Researcher: The binder covers a surface made mostly of loops, with a few strand residues and a histidine on a helix. That surface belongs to a CENP-V/GFA domain-containing protein from Rhodobacterales.

The target sequence is: MTTGHKGHCLCRAVRYDTGGEPLWVTVCYCRFCQRATGSDRMIEPIFDRAHFAFDGQEPSVYTLPSEGSGKDIHVHFCATCGTKLALTFERWPDRIGIYVGTLEVPTAIAATPENSKHIFVSEARPGTILPPGVRTYTRHAAENDGTPLDPVIHDAPTVV

The starting design, a 94-residue minibinder, is: NQAMLDQLNAIEAQLNGEPDPAVILGMLDFLDREAKAKLSPDQQEQMLKILKYLRDFNAKLKAQGDTPEDREYKEQLVNAMKGDVRNAKAVLAQ

Predicted structure:
């Protein structure tokens, strides 16, 4: 049954099923996300945690405080091969974010203007091109109390 | 099944405008009955699972208030529901 999206770590010991479609896609350029992915950004589809399930080997968890809110972030990873698969959050306990590259079919989930926010663009690597039409934010998209901030939306591709 | 496709299109139209969760619930109930009555066992299993996710999200949509945070979450729920509608249409096309 393939009504959700499946994914796994490099060695396939840790596997998951998202159970459904993402609520949202975060594209984050912050230094934590760069370090966590080993890349210039994290593309992070966010799912309802109640629909999501790990199977196979249970992932290990590394916990650290968010630099912004101080609330814990939980990095779920395969202890055998080191692949990071997902983030869960003290701040949003009903949500789970996936490292998009661990999806079996990563192209099945796209970051579109309608479903995404591009956050921490102030920390993006020099030369990064921001797409036109998408919501971009200097840092977080909301205050710590959840109050949404206003995005900057560019009319043309924008070099950081 | 054209009747099911028409109903999925109607749900999508709701989601693209100002969705009314009570209206959507009725459309989902119709789809549930049609799936059980008319789809092959494999299509039925896939469809009923998608309809369960749509029903769960629709209930969450109905429960939201009007704070800025609630409006943001409604947008997220609608995005997920649009994805589920596309998946349901794909099941019918198999």
């Amino acid at each position: 049954m393939t009504t959700g999206h499946k994914g796994h770590c490099l060695c396939r010991a840790v596997r998951y099923d998202t159970g459904g479609e993402p609520l949202w896609v975060t594209v984050c350029y912050c230094r934590f996300c760069q370090r966590a992915t080993g890349s210039d950004r994290m593309i992070e589809p966010i799912f309802d945690r109640a629909h999501f399930a790990f199977d196979g080997q249970e992932p290990s968890v590394y916990t650290l405080p968010s630099e912004g809110s101080g609330k814990d972030i939980h990095v779920h990873f395969c202890a055998t091969c080191g692949t990071k698969l997902a983030l869960t959050f003290e701040r949003w306990p009903d949500r789970i974010g996936i490292y998009v590259g661990t999806l079996e079919v990563p192209t099945a989930i796209a970051a579109t203007p309608e479903n995404s926010k591009h956050i921490f663009v102030s920390e993006a690597r020099p030369g990064t091109i921001l797409p036109p039409g998408v919501r971009t934010y200097t840092r977080h998209a909301a205050e710590n109390d959840g109050t949404p901030l206003d995005p900057v939306i560019h009319d043309a591709p924008t070099v950081v | 099944n054209q009747a099911m496709l028409d109903q999925l299109n109607a749900i999508e139209a709701q989601l693209n405008g100002e969705p009314d969760p009570a209206v959507i619930l009725g459309m989902l109930d119709f789809l549930d009955r049609e799936a059980k009555a008319k789809l092959s066992p494999d299509q039925q299993e896939q469809m009923l699972k998608i309809l369960k996710y749509l029903r769960d999200f629709n209930a969450k949509l109905k429960a939201q208030g009007d704070t800025p945070e609630d409006r943001e979450y409604k947008e997220q729920l609608v995005n997920a529901m649009k994805g589920d509608v596309r998946n349901a249409k794909a099941v019918l096309a198999q």

Modeller: The binder meets it with helices 3 and 4. Every structure and outcome here reflects how a prediction model sees the interface, and none is a laboratory measurement. Each variant is made from, and compared with, the best design so far, which we call the reference.

Researcher: What does E45D do in helix 3?

Modeller: It ranks about level with the starting design, which remains the reference. Neither Glu45 nor the shorter Asp45 keeps a steady contact with the target. The binder's Lys49 loses its contact with target Thr3, at no evident cost.

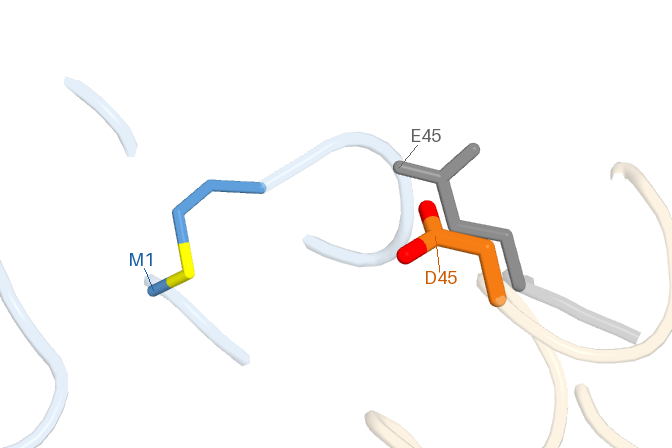
E45D is shown near target Met1, with the old side chain gray, the new one orange and the target blue. The close-ups each come from a single predicted structure, whose polar contacts are dashed; the description keeps to bonds found in a majority of the models.

Researcher: And Y73G, in helix 4?

Modeller: That is predicted to impair binding severely. Tyr73 only grazes target Asp94 and Arg95, yet with glycine the binder cannot be placed confidently. Such light contacts hardly explain the loss. Perhaps the ring supports the binder's own packing, or flexible glycine weakens the helix.

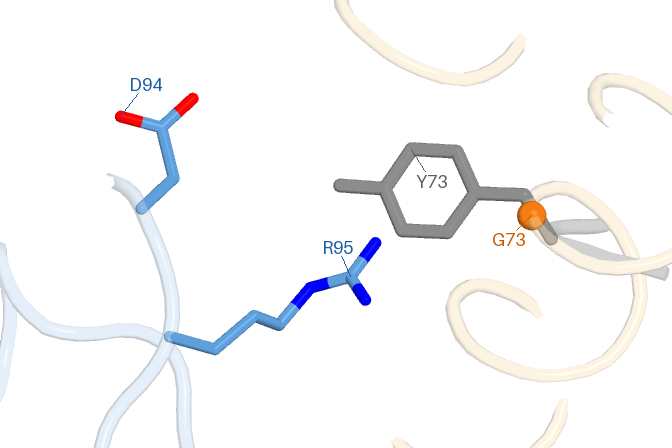
Y73G is shown with target Asp94 and Arg95.

Researcher: How does D56L fare in helix 3?

Modeller: It scores far below the reference. Asp56 forms a hydrogen bond with target His51, which a leucine side chain cannot do, and the variant has no reliable bound arrangement. This spot seems to suit a polar partner for the histidine.

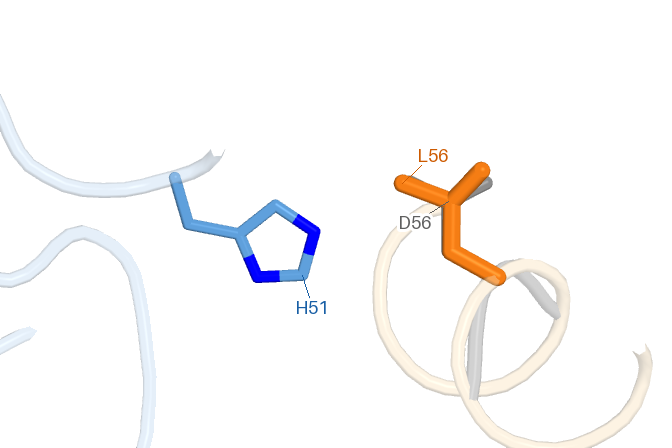
D56L is laid onto the earlier design's pose beside target His51.

Researcher: What about K52H, a turn back along that helix?

Modeller: It ranks better and becomes the reference. Neither Lys52 nor His52 holds a steady target contact at this stage. The binder's Asp56 now rests against target His51, though it also lies near the similarly charged target Asp48. The benefit may be indirect, through how this stretch of helix settles.

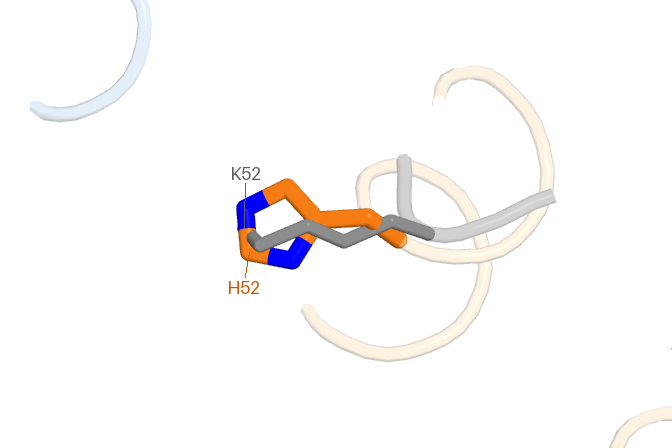
K52H is shown with no target residue near enough to draw.

Researcher: What happens with D84E, in helix 4?

Modeller: This change is predicted to boost binding greatly, and it is carried forward with His52. Asp84 sits near target Glu21, negative beside negative. Glu84 still has that like-charge neighbour, but also lies against it and hydrogen bonds to its backbone. The extra methylene probably provides the reach for contacts that outweigh the repulsion.

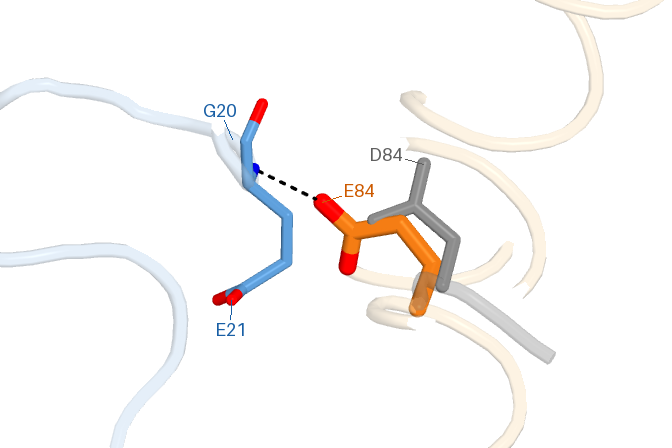
D84E is shown with target Gly20 and Glu21.

Researcher: N79Q also adds a methylene in helix 4. How does it compare?

Modeller: It ranks worse, so Asn79 stays. In the reference, Asn79 nestles against target Asn115, whereas Gln79 only brushes target Leu23 and Glu114. The amide is the same, which suggests that the shorter length fits this loop better.

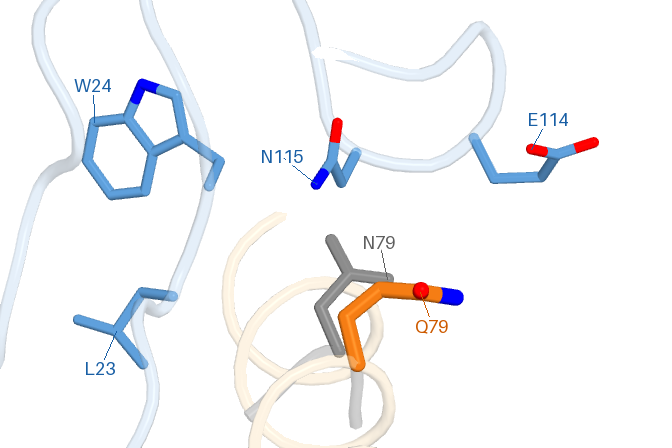
N79Q is shown with target Leu23, Trp24, Glu114 and Asn115.

Researcher: And G83R, a turn further along?

Modeller: It is predicted to diminish binding sharply. Gly83 just reaches target Glu21, while arginine leaves the binder without a dependable placement. A long side chain likely lacks room where the helix passes the target's loop, even with a charge opposite to that glutamate's.

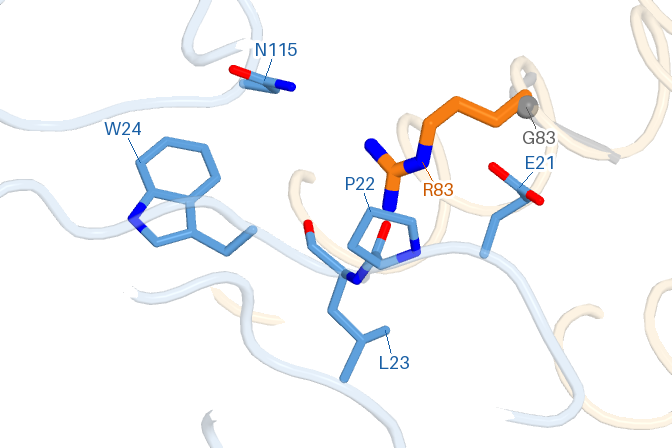
G83R is laid onto the earlier design's pose with target Glu21, Pro22, Leu23, Trp24 and Asn115.

Researcher: What does P68L do, early in helix 4?

Modeller: It scores below the reference. Pro68 and Leu68 both lean on target Pro148, and the binder's Tyr73 even gains a contact with target Leu23, so the contacts don't explain the drop. Proline often suits the start of a helix, and its rigidity may help here.

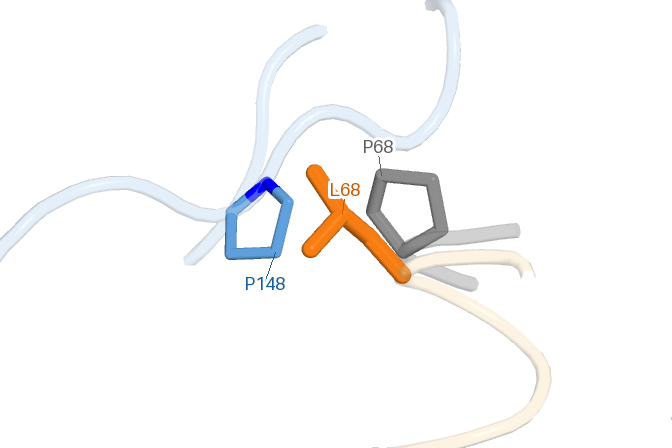
P68L is shown with target Pro148.

Researcher: Back in helix 3, how does I50R fare?

Modeller: It is predicted to improve binding, and Arg50 joins His52 and Glu84 in the reference. Ile50 simply rests against target Thr3. Arg50 hydrogen bonds to that threonine's side chain and to the backbone of target Thr3 and Gly19. Its length and hydrogen bond donors appear well matched to exposed loop oxygens. The binder also gains contacts from Lys49 to target Thr3 and from Tyr73 to target Leu23.

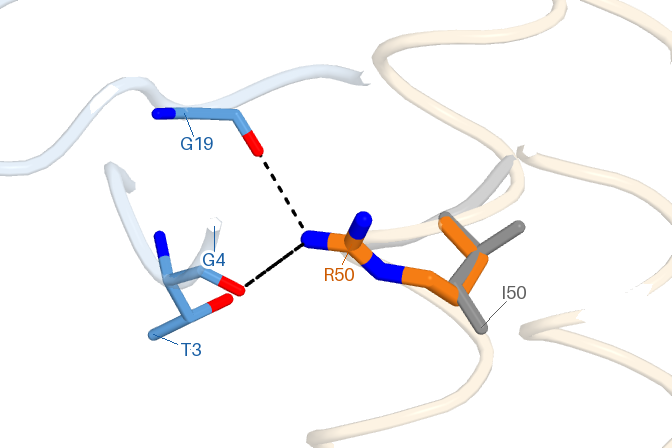
I50R is shown with target Thr3, Gly4 and Gly19.

Researcher: What about G83Q, in helix 4?

Modeller: That variant ranks far worse. Gln83 makes fuller contact with target Glu21 than glycine does, but the binder's Arg50 loses its bond to the target's Gly19 backbone, and its Glu72 leaves target Pro148. Binder Tyr53 gains a bond to that backbone and binder Asp56 gains packing against target His51, evidently without compensating. Added bulk may be shifting the whole binder.

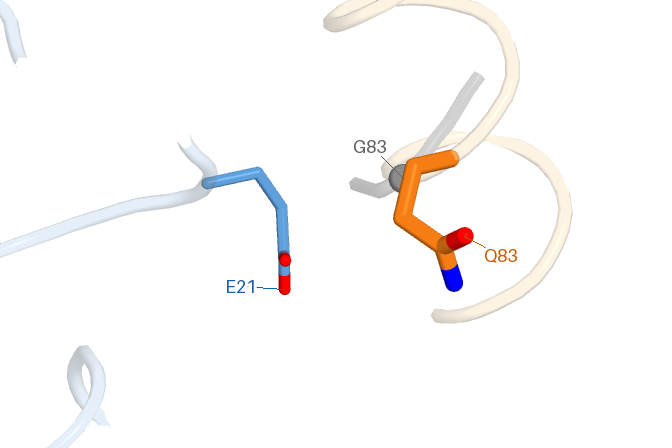
G83Q is shown with target Glu21.

Researcher: And E72D, in the same helix?

Modeller: Predicted binding is essentially unchanged, and the reference keeps Glu72. Both acids form a salt bridge with target Lys117 and sit against target Pro148, so the shorter one seems able to do the same job.

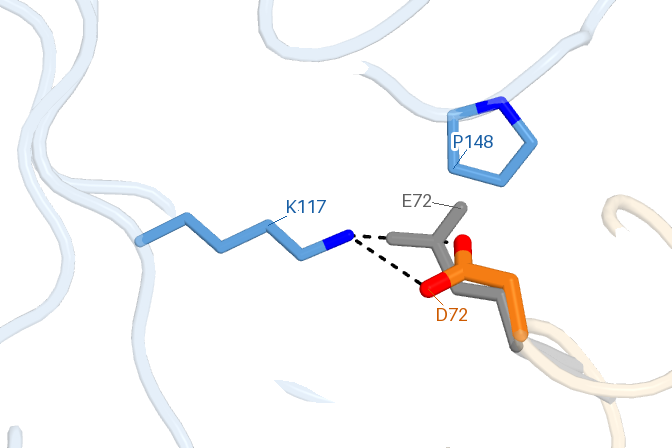
E72D is shown with target Lys117 and Pro148.

Researcher: How does A80V compare, midway along helix 4?

Modeller: It scores far below the reference. Ala80 fits against target Leu23, but with valine no convincing complex emerges. The space may admit only a methyl group, and valine's branching near the backbone is also less favorable in a helix.

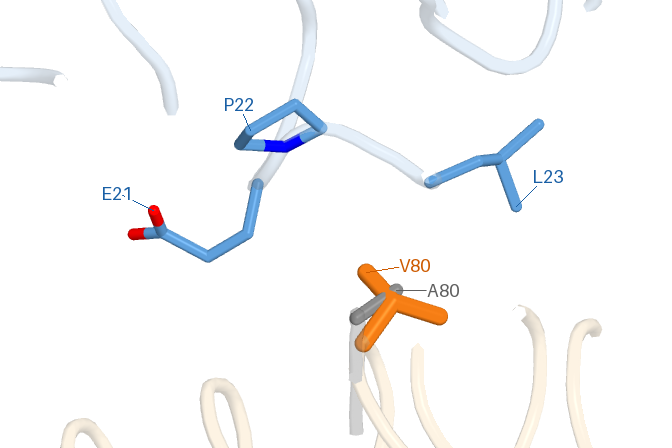
A80V is shown with target Glu21, Pro22 and Leu23.

Researcher: What does Y53R do in helix 3?

Modeller: It is predicted to impair binding heavily. Tyr53 lies across target Met1, Gly19, Gly20 and His51, and hydrogen bonds to the backbone of target Met1 and Thr2. Arg53 still touches target His51 and bonds to it and to the Gly19 backbone, but gives up the rest.

Elsewhere, the binder's Arg50 loses its bond to target Gly19, while its Phe57 and Glu72 come away from target Leu23 and Pro148, respectively. New packing of binder Arg50 on target Thr3 and binder Pro68 on target Thr147 does not make up for this. A flat ring probably covers the target's glycines better than a flexible chain can.

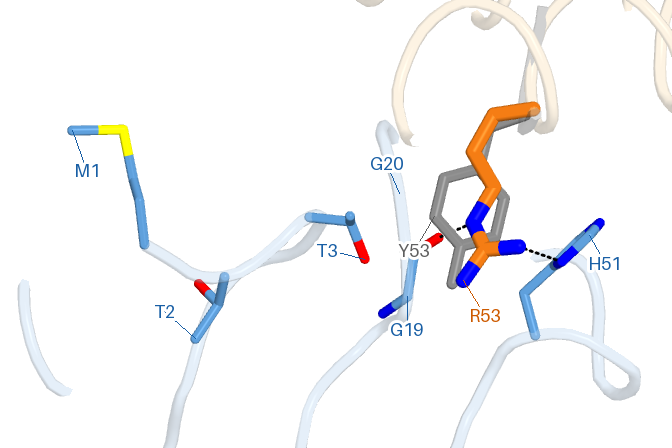
Y53R is shown with target Met1, Thr2, Thr3, Gly19, Gly20 and His51.

Researcher: Returning to helix 4, what about A80L?

Modeller: It ranks far worse. Where Ala80 sits against target Leu23, leucine leaves the binder's position uncertain. Leucine is comfortable in helices, so size is the likelier problem it shares with valine.

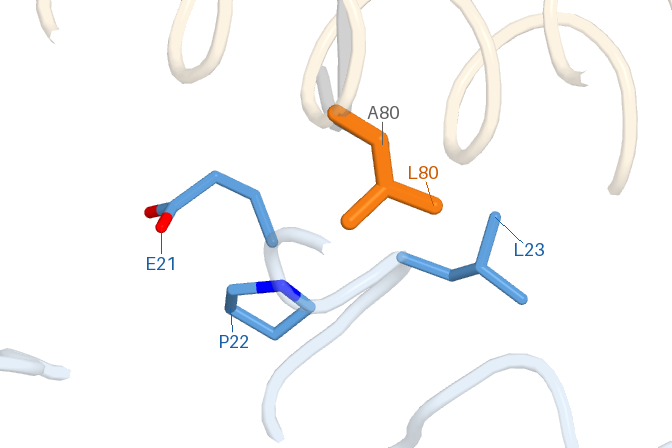
A80L is laid onto the earlier design's pose with target Glu21, Pro22 and Leu23.

Researcher: And E84T, one turn on?

Modeller: This is predicted to diminish binding greatly. Glu84 has close packing and a backbone hydrogen bond with target Glu21, which Thr84 only skims. The binder also loses the Arg50 bond to target Gly19 and the Tyr73 contact with target Leu23. Threonine removes the like charge but is short, as aspartate is, so reach appears to matter more than charge.

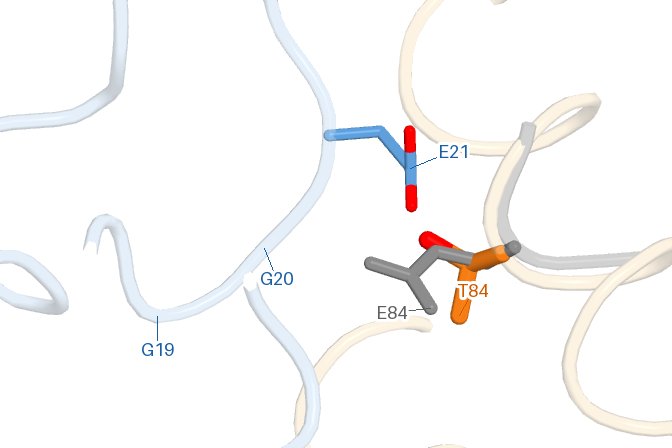
E84T is shown with target Gly19, Gly20 and Glu21.

Researcher: How does G83E fare, next door?

Modeller: It scores far below the reference. Glycine's faint contact with target Glu21 gives way to a complex that cannot be modelled with confidence. Repulsion may contribute, but positive, neutral and negative replacements all fare badly, pointing to bulk as the common cause.

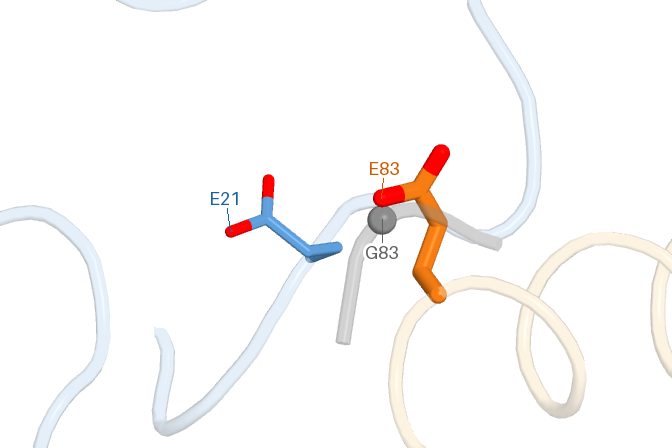
G83E is shown with target Glu21.

Researcher: What happens with E72V, earlier in that helix?

Modeller: It ranks about the same, and the reference stands. Val72 keeps the contact with target Pro148 but lacks Glu72's salt bridge to target Lys117, and the binder's Tyr73 leaves target Leu23. The salt bridge therefore looks dispensable.

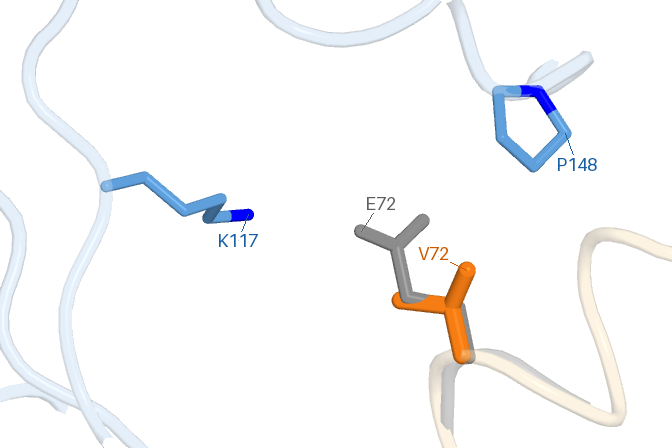
E72V is shown with target Lys117 and Pro148.

Researcher: And E72W?

Modeller: It is predicted to impair binding severely. Glu72 reaches target Lys117 and Pro148, whereas Trp72 yields no trustworthy binding geometry. Since valine is tolerated, lost charge is an unlikely cause, and the large indole more plausibly does not fit.

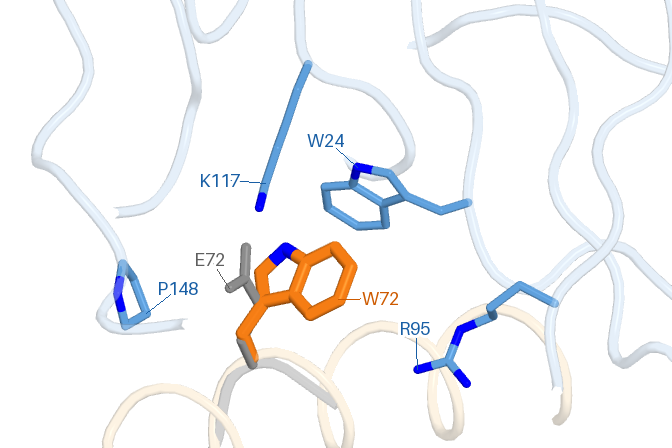
E72W is laid onto the earlier design's pose with target Trp24, Arg95, Lys117 and Pro148.

Researcher: Which design is best overall?

Modeller: K52H/D84E/I50R, which ranks far better than the start and has a confidently predicted interface. In this complex, the binder's His52 also rests against target Met1.

Its sequence is: NQAMLDQLNAIEAQLNGEPDPAVILGMLDFLDREAKAKLSPDQQEQMLKRLHYLRDFNAKLKAQGDTPEDREYKEQLVNAMKGEVRNAKAVLAQ

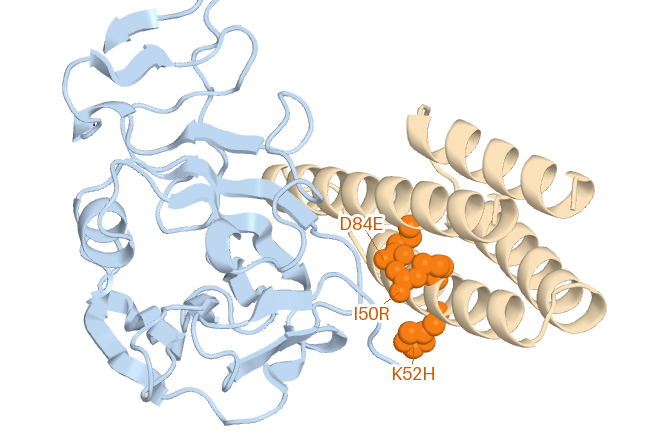
The whole final complex is shown with the target pale blue, the binder pale orange and the side chains of K52H/D84E/I50R as orange spheres.

Researcher: So what does this target want from a binder?

Modeller: The predictions favor side chains that reach the backbone of its loops: arginine at binder position 50 for target Thr3 and Gly19, tyrosine at 53 for target Met1 and Thr2, with its ring over Gly19 and Gly20, and glutamate at 84 for target Glu21. They also favor the binder's Asp56 as a polar partner for target His51, along with its His52, Pro68, Tyr73 and Asn79. Binder Phe57 and Gln76 help cover target Leu23, though no variant tests them.

Where helix 4 approaches target Glu21 and Leu23, the predictions favor very small binder residues, Ala80 and Gly83. Binder position 72 accepts glutamate, aspartate or valine. The changes to avoid are added bulk at 80 or 83, tryptophan at 72, leucine at 56, a short side chain at 84, and loss of the ring at 53 or 73.